Student: The target is the nitrogen fixation protein NifX from Paenibacillus.

Target sequence: MKIAFTSDDGLTVNAHFGQSLQFAIYKMTRSGAVELLEIRRIPTDSGQDEHGKIAARIAAVEDCALVFLMQIGASAAARVTRKKIMPVKVPGGSSIEGQLRRLQEMLRGTPPLWLAKIFNEEEALEEGEKQNGRAGR

Starting nanobody, numbered sequentially along the chain: QLQLVESGGGLVQAGGSMRLSCAASGFTGIAQFGWHRQAPGKQRELVAKIVFTLASYDDSVKGRFTISRDNTKNTVYLQMNSLKVEDTAVYYCAARLFEDSSRIYYWGQGTQVTVSS

Predicted complex (target, then binder):
């Protein structure tokens, strides 16, 4: 699964979803293996209204299952949830490592139903091997 | 300017142990380290990687090898125990930075590990 962190320093969750400068994108497998995939920078917000700022950030995390953040507005939360992206609110300054470790611990035990569902749905898509318009990566 | 320098390779008997080190200089904000190896006539393969302190291993080395990092020295280590002849390869250090949206890896020059029976 892909996991986004609202992180301007690459170490902590330190931003409101609508104000983040970048997202750190990680991949976690069902076995708990972790990889940093990329840092997705948000284009300059000059001339953007609040709706446009939120849209840019939703687009930046559109392929993620989870987005860790300090805060999110109700409208933005509804929009990300509609795209099947789970916003996870954590205290400002929470470490990315700590969140990744917590997810690994859940996978070692009996994972919560929401976490198990994410992986079950991903495996069903991979089993189908359908990649409409996407090259293998 | 940006350099990864491996050390600690050499000759060791099967069942023995060896520790590899990789010092990173000129880097800021290293997101992850990895150790890869390439045996003669084979493709380079991932052996171990560490993201923060979260380690993962190839199944062929799990339980025998341990990756660790020291951020104060900007250095990554590979402790190799219970070495087998099949572990003979050139071992490469790899690093990836937080700073870039690209998936560029930085590589060391490699250090030879030879396991004799």

All the structures and binding effects we discuss are computed rather than measured.

Does mutating the binder's Lys49 to His and Asp100 to Gly improve recognition of the target?

Tutor: Yes, predicted recognition improves. In CDR2, Lys49 hydrogen-bonds to the backbone of target Val34 and forms a salt bridge with target Glu35. Histidine gives up the bridge, keeps the hydrogen bond and rests against Val34. In CDR3, Asp100 only grazes the target, whereas Gly100 makes a backbone hydrogen bond to target Arg41. Either mutation could be responsible, and both carry forward.

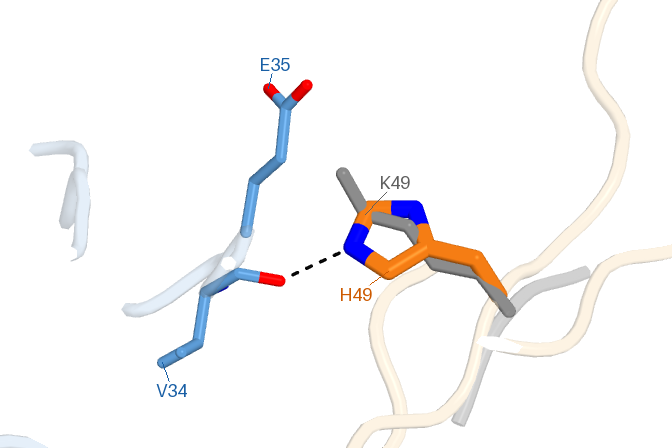
Lys49 to His beside target Val34 and Glu35, with the old side chain gray, the new one orange and target residues blue. Throughout, dashed lines are the polar contacts of just the one model drawn; the description keeps to bonds found in a majority of the models.

Student: If a candidate added Val51 to Leu and Phe52 to Tyr, would it lose its grip?

Tutor: Yes, its modelled grip would loosen greatly. In CDR2, Leu51 reaches beyond valine's partner, target Tyr26, to Glu35 and Leu36. Tyr52 gains hydrogen bonds to target Tyr26 and the Gly10 backbone, but loses phenylalanine's contact with Ile96. A hydroxyl may suit that hydrophobic spot poorly, though the leucine could also be at fault. Neither is kept.

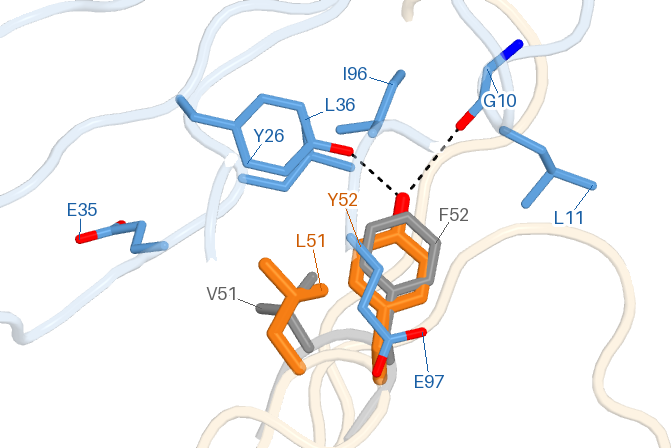
Val51 to Leu and Phe52 to Tyr near target Gly10, Tyr26, Leu36 and Ile96.

Student: Tell me what Phe52 to His with Phe98 to Tyr does to affinity.

Tutor: It lowers predicted affinity sharply. His52 hydrogen-bonds to target Tyr26, but again the Ile96 contact goes. In CDR3, Phe98 lies along the target strand from Leu36 to Ile39, while Tyr98 sits against target loop residues Gly10 and Leu11 instead. Disturbing both aromatic contacts probably costs more than the new bond repays.

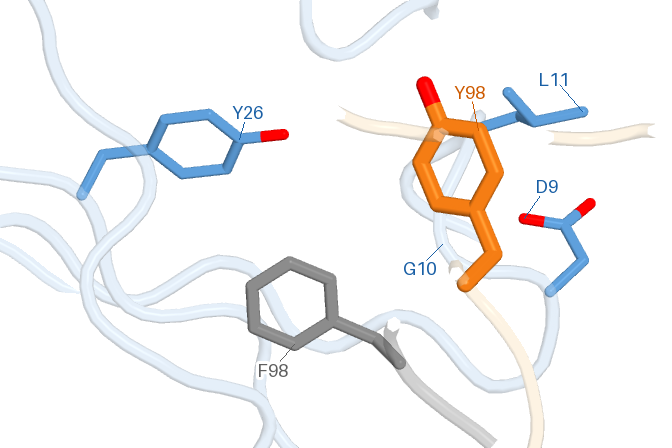
Phe98 to Tyr near target Gly10 and Leu11, with the old binder laid onto the new pose.

Student: Would Phe98 to Tyr with Gly100 to Asp disrupt binding?

Tutor: Yes, binding is predicted to weaken. Of the target strand that phenylalanine covers, Tyr98 retains only Ile39. Restoring Asp100 also removes the backbone hydrogen bond to target Arg41. Both losses plausibly loosen CDR3's hold on this strand.

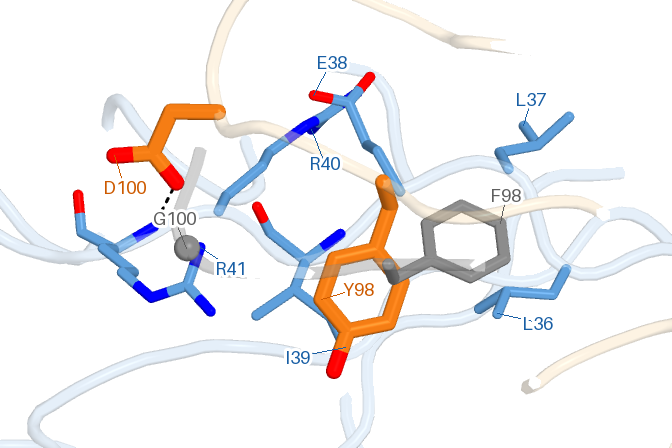
Phe98 to Tyr and Gly100 to Asp along target Leu36 through Arg41.

Student: Is binding preserved in the candidate with Gln32 to Leu and Phe52 to Tyr?

Tutor: No, it is predicted to fall steeply, and no reliable bound arrangement emerges, so the new contacts are unknown. In CDR1, Gln32 touches target Glu35 and hydrogen-bonds to the Leu36 backbone. Leucine's side chain cannot make that bond, although Tyr52 is a suspect too.

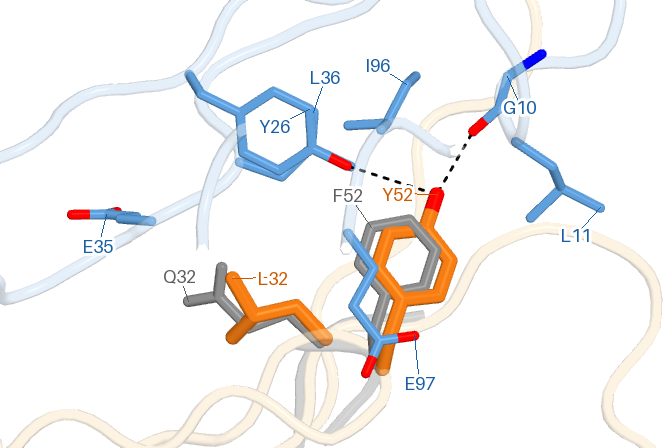
Gln32 to Leu and Phe52 to Tyr near target Tyr26, Glu35, Leu36 and Ile96.

Student: Do Thr53 to Ser, Leu54 to Tyr, Ser56 to Asp and Phe98 to Met together improve recognition?

Tutor: No, computed recognition is much worse, and the binder's placement becomes uncertain. In the best design so far, Thr53 hydrogen-bonds to target Glu97 and Arg101, Leu54 leans on the same helix, and Ser56 bonds to the target's Val34 backbone. Extra bulk and charge may upset this CDR2 fit, but with Phe98 also replaced, the cause cannot be isolated.

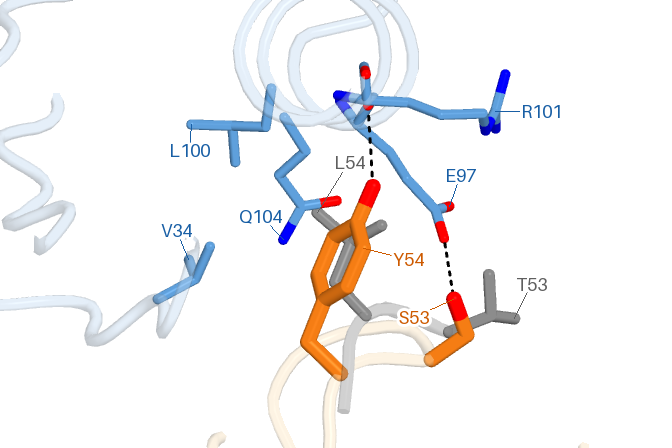
Leu54 to Tyr and Thr53 to Ser beside target Glu97, Leu100 and Arg101.

Student: With Gln32 to Tyr, Val51 to Met, Leu54 to Trp and Arg96 to Phe, would the binder lose its grip?

Tutor: Yes, its expected grip would be far looser, with no dependable pose. Phenylalanine cannot reproduce the salt bridge from CDR3's Arg96 to target Glu35, or its hydrogen bond to the Leu36 backbone. The other mutations all enlarge side chains already touching the target, so crowding may contribute.

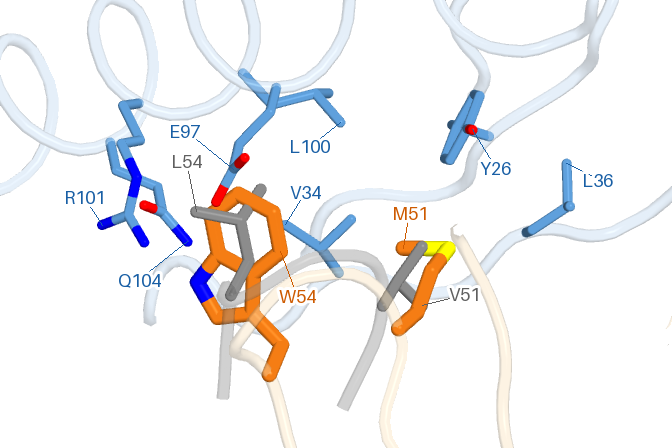
Leu54 to Trp and Val51 to Met near target Tyr26, Val34, Leu100 and Arg101.

Student: What do Ile30 to His and Leu54 to Lys do to affinity?

Tutor: They lower it greatly in the prediction, leaving the complex ill defined. Ile30, in CDR1, rests on target Gly10 and Leu11, and Leu54 on target Glu97, Leu100 and Arg101. Both mutations put polar groups where hydrocarbon sits, and lysine might also be repelled by Arg101.

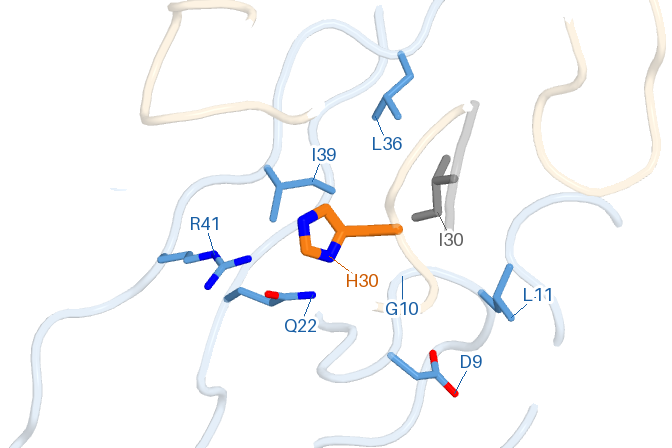
Ile30 to His near target Asp9, Gly10 and Leu11.

Student: Would Ser101 to Glu and Arg103 to Ser disrupt binding?

Tutor: No, they enhance predicted binding. In CDR3, Ser101 only brushes target Arg41, while Glu101 settles against it. Ser103 has no lasting contact, giving up arginine's hydrogen bond to the target's Leu37 backbone. A more negative loop may suit the positive Arg41, though no salt bridge appears there. This candidate becomes the best design so far.

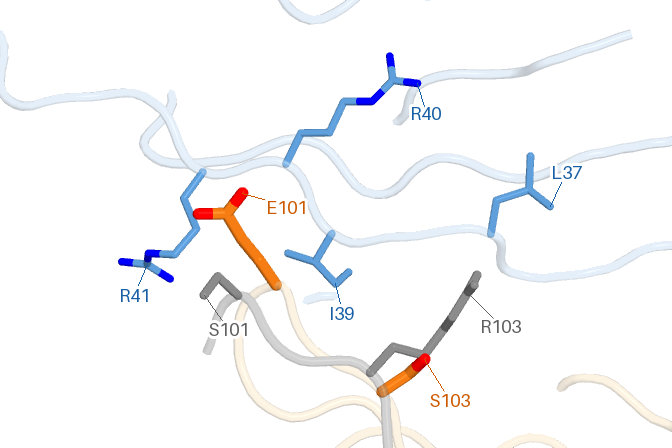
Ser101 to Glu and Arg103 to Ser beside target Leu37, Ile39, Arg40 and Arg41.

Student: Is binding preserved with Gly29 to Ser and Glu99 to Thr?

Tutor: No, modelled binding is much reduced. Binder position 29, in CDR1, has no stable target contact before or after, and position 99, in CDR3, goes from none to skimming target Arg41. Binder Ile30 loses its contact with target Gly10, but the contacts don't explain so large a drop.

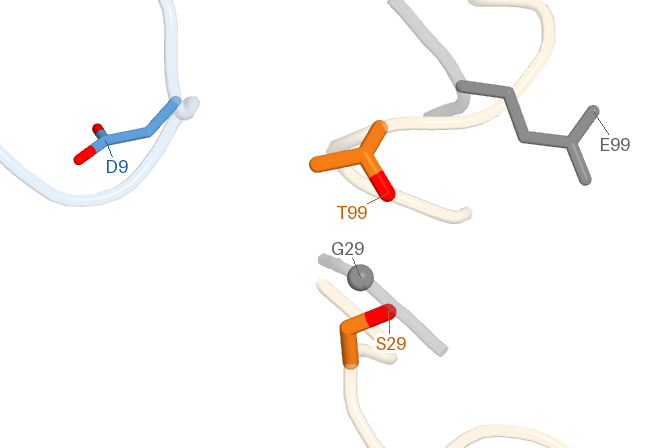
Gly29 to Ser and Glu99 to Thr with target Asp9, the old binder laid onto the new pose.

Student: Do Gln32 to Pro and Phe98 to Thr confer better recognition?

Tutor: No, predicted recognition worsens severely, and the binder has no trustworthy placement. Gln32 and Phe98 both meet target Leu36. Proline cannot supply glutamine's hydrogen bond, and threonine offers much less surface than an aromatic ring, so both probably weaken the hold on that strand.

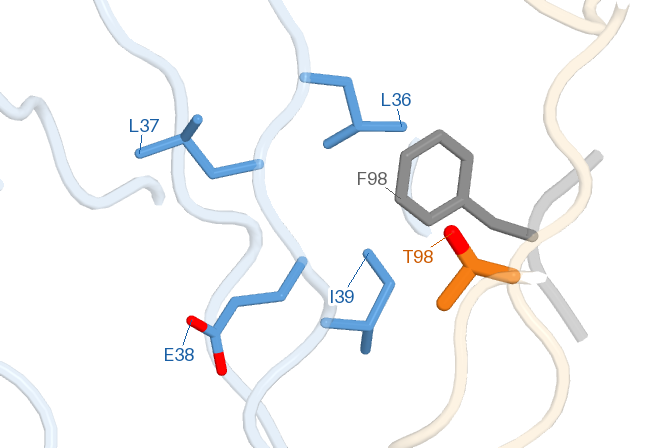
Phe98 to Thr beside target Leu36 through Ile39.

Student: If Gln32 to Tyr and Ser56 to Ile were made, would the grip loosen?

Tutor: Yes, the computed grip would loosen drastically, with no clear docking position. Ser56 sits against target Ala33 and bonds to the Val34 backbone; isoleucine is larger and lacks the hydroxyl. Tyrosine may likewise be unable to reproduce Gln32's bond to the target's Leu36 backbone.

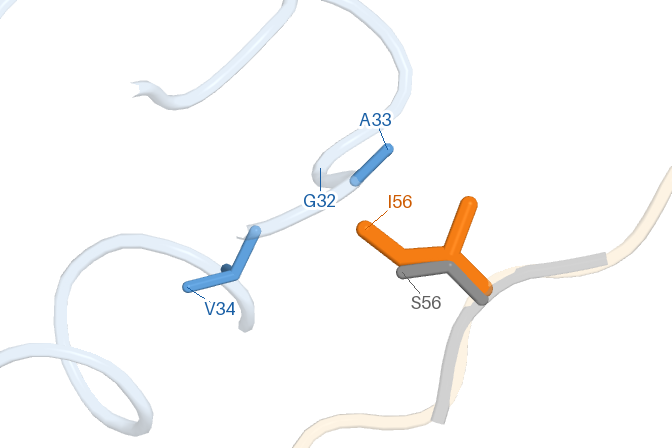
Ser56 to Ile near target Gly32, Ala33 and Val34, with the candidate laid onto the earlier design's pose.

Student: Tell me what Ile30 to Gln and Leu54 to Thr do to affinity.

Tutor: They lower expected affinity a great deal, and the new contacts cannot be assigned. Ile30 covers target Gly10, and Leu54 covers target Leu100 and Arg101. This pair fares badly with neutral polar replacements too, which suggests that hydrophobic packing matters at one or both positions.

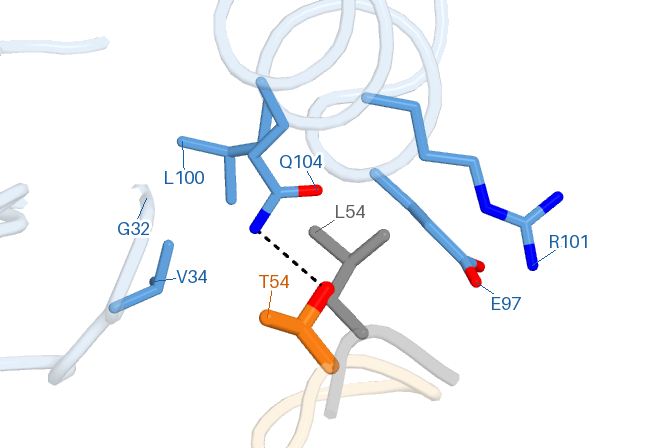
Leu54 to Thr near target Val34, Leu100, Arg101 and Gln104.

Student: Would Val51 to Phe and Ser56 to Gln disrupt binding?

Tutor: Yes, modelled binding is badly disrupted, without a convincing bound structure. Val51 touches target Val34, and Ser56 bonds to that residue's backbone. Larger side chains at these close approaches may push CDR2 away from the strand.

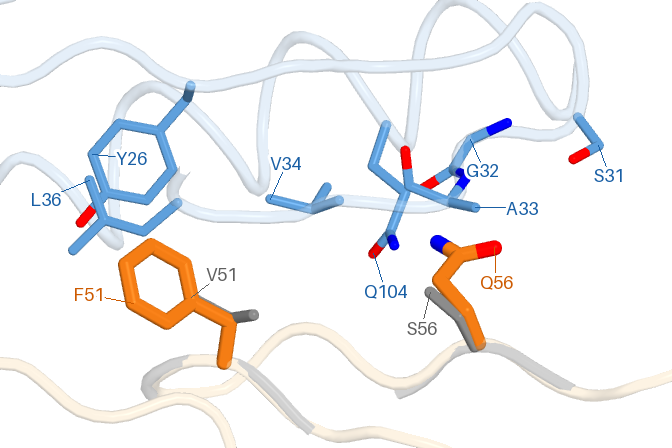
Val51 to Phe and Ser56 to Gln near target Tyr26, Ala33 and Val34, with the candidate laid onto the earlier design's pose.

Student: Is binding preserved with Phe98 to Tyr and Gly100 to Leu?

Tutor: No, it is predicted to be reduced. Tyr98 trades packing against target Leu37 for Ile39 and gains a hydrogen bond to the Leu36 backbone. Leu100 makes a backbone hydrogen bond to target Arg41, whereas Gly100 in the best design so far only grazes Ile39. Binder Val51 loses touch with target Val34, but these mixed changes give no clear explanation.

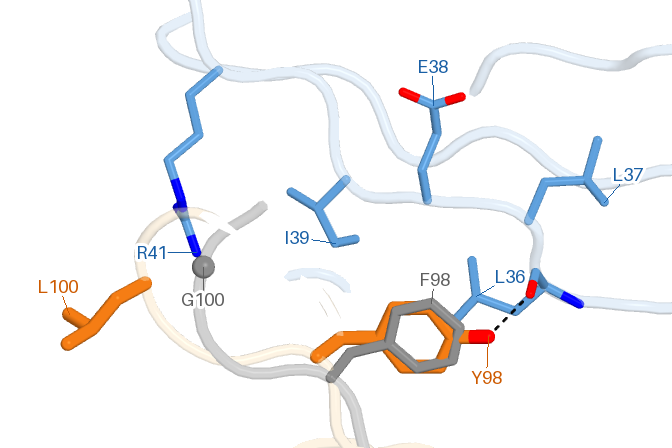
Phe98 to Tyr and Gly100 to Leu beside target Leu36 through Ile39 and Arg41.

Student: Do His49 to Tyr and Arg96 to Val improve recognition?

Tutor: No, computed recognition is far worse. Tyr49 keeps histidine's contacts with target Val34 and adds one with Glu35. Val96, however, no longer engages the target, losing arginine's salt bridge to Glu35 and hydrogen bond to the Leu37 backbone. That looks the likelier cause, though it is not isolated.

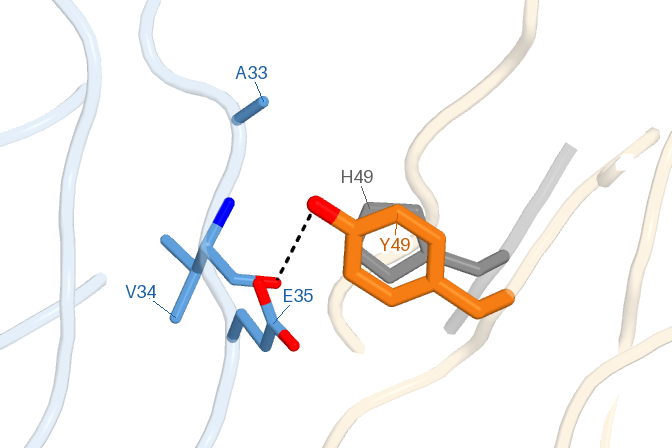
His49 to Tyr beside target Ala33, Val34 and Glu35.

Student: Would a candidate with His49 to Trp, Thr53 to Ser, Leu97 to Val and Ile104 to Ser lose its grip?

Tutor: No, its predicted grip would tighten. Trp49 keeps the bond to the target's Val34 backbone and shifts its packing from Val34 to Ala33. Ser53 retains threonine's hydrogen bonds to target Glu97 and Arg101, while binder positions 97 and 104 make no lasting contact before or after. Elsewhere, Leu54 gains contact with target Val34 and Glu101 bonds to the target's Arg41 backbone, though Arg96 loses its salt bridge. The mutations carry forward together, and none can take sole credit.

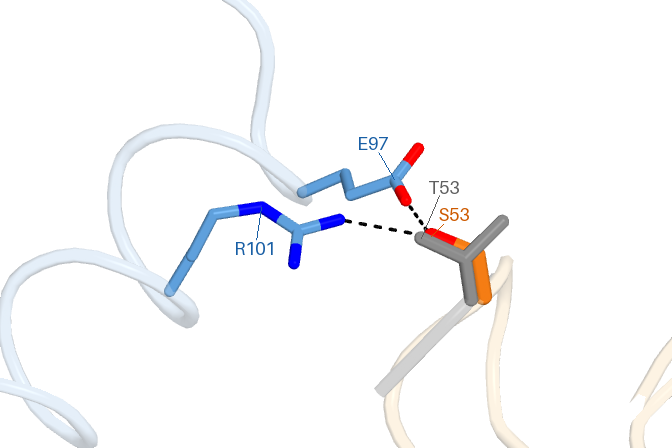
Thr53 to Ser beside target Glu97 and Arg101.

Student: Which design is best overall?

Tutor: That last candidate, which has a confidently modelled interface and is predicted to bind far better than the start. It carries Lys49 to Trp, Thr53 to Ser, Leu97 to Val, Asp100 to Gly, Ser101 to Glu, Arg103 to Ser and Ile104 to Ser.

Final sequence: QLQLVESGGGLVQAGGSMRLSCAASGFTGIAQFGWHRQAPGKQRELVAWIVFSLASYDDSVKGRFTISRDNTKNTVYLQMNSLKVEDTAVYYCAARVFEGESSSYYWGQGTQVTVSS

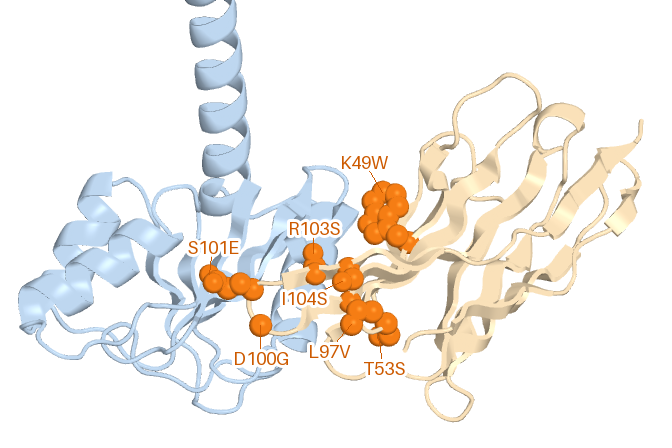
The whole final complex, with the target pale blue, the binder pale orange and side chains that differ from the start as orange spheres.

Student: What does this target want from a binder?

Tutor: The predictions favor hydrogen bonds to the backbone of the target's strand: from binder Trp49 and a small Ser56 to Val34, Gln32 to Leu36, Arg96 to Leu37, and Glu101 to Arg41. Salt bridges to target Glu35 appear dispensable.

They also favor well-fitted hydrophobic side chains: binder Ile30 on target Gly10, a compact Val51 on Tyr26 and Val34, Phe52 on Tyr26 and Ile96, Leu54 against the helix around Leu100, and Phe98 along Leu36 to Ile39. A small hydroxyl side chain at binder position 53 suits target Glu97 and Arg101.

Because the mutations come in groups, each rule is an inference. Still, the predictions argue against enlarging binder positions 51 and 56, making 30 and 54 polar, replacing Gln32 or Arg96, or swapping Phe52 or Phe98 for a more polar ring, even one that adds a hydrogen bond.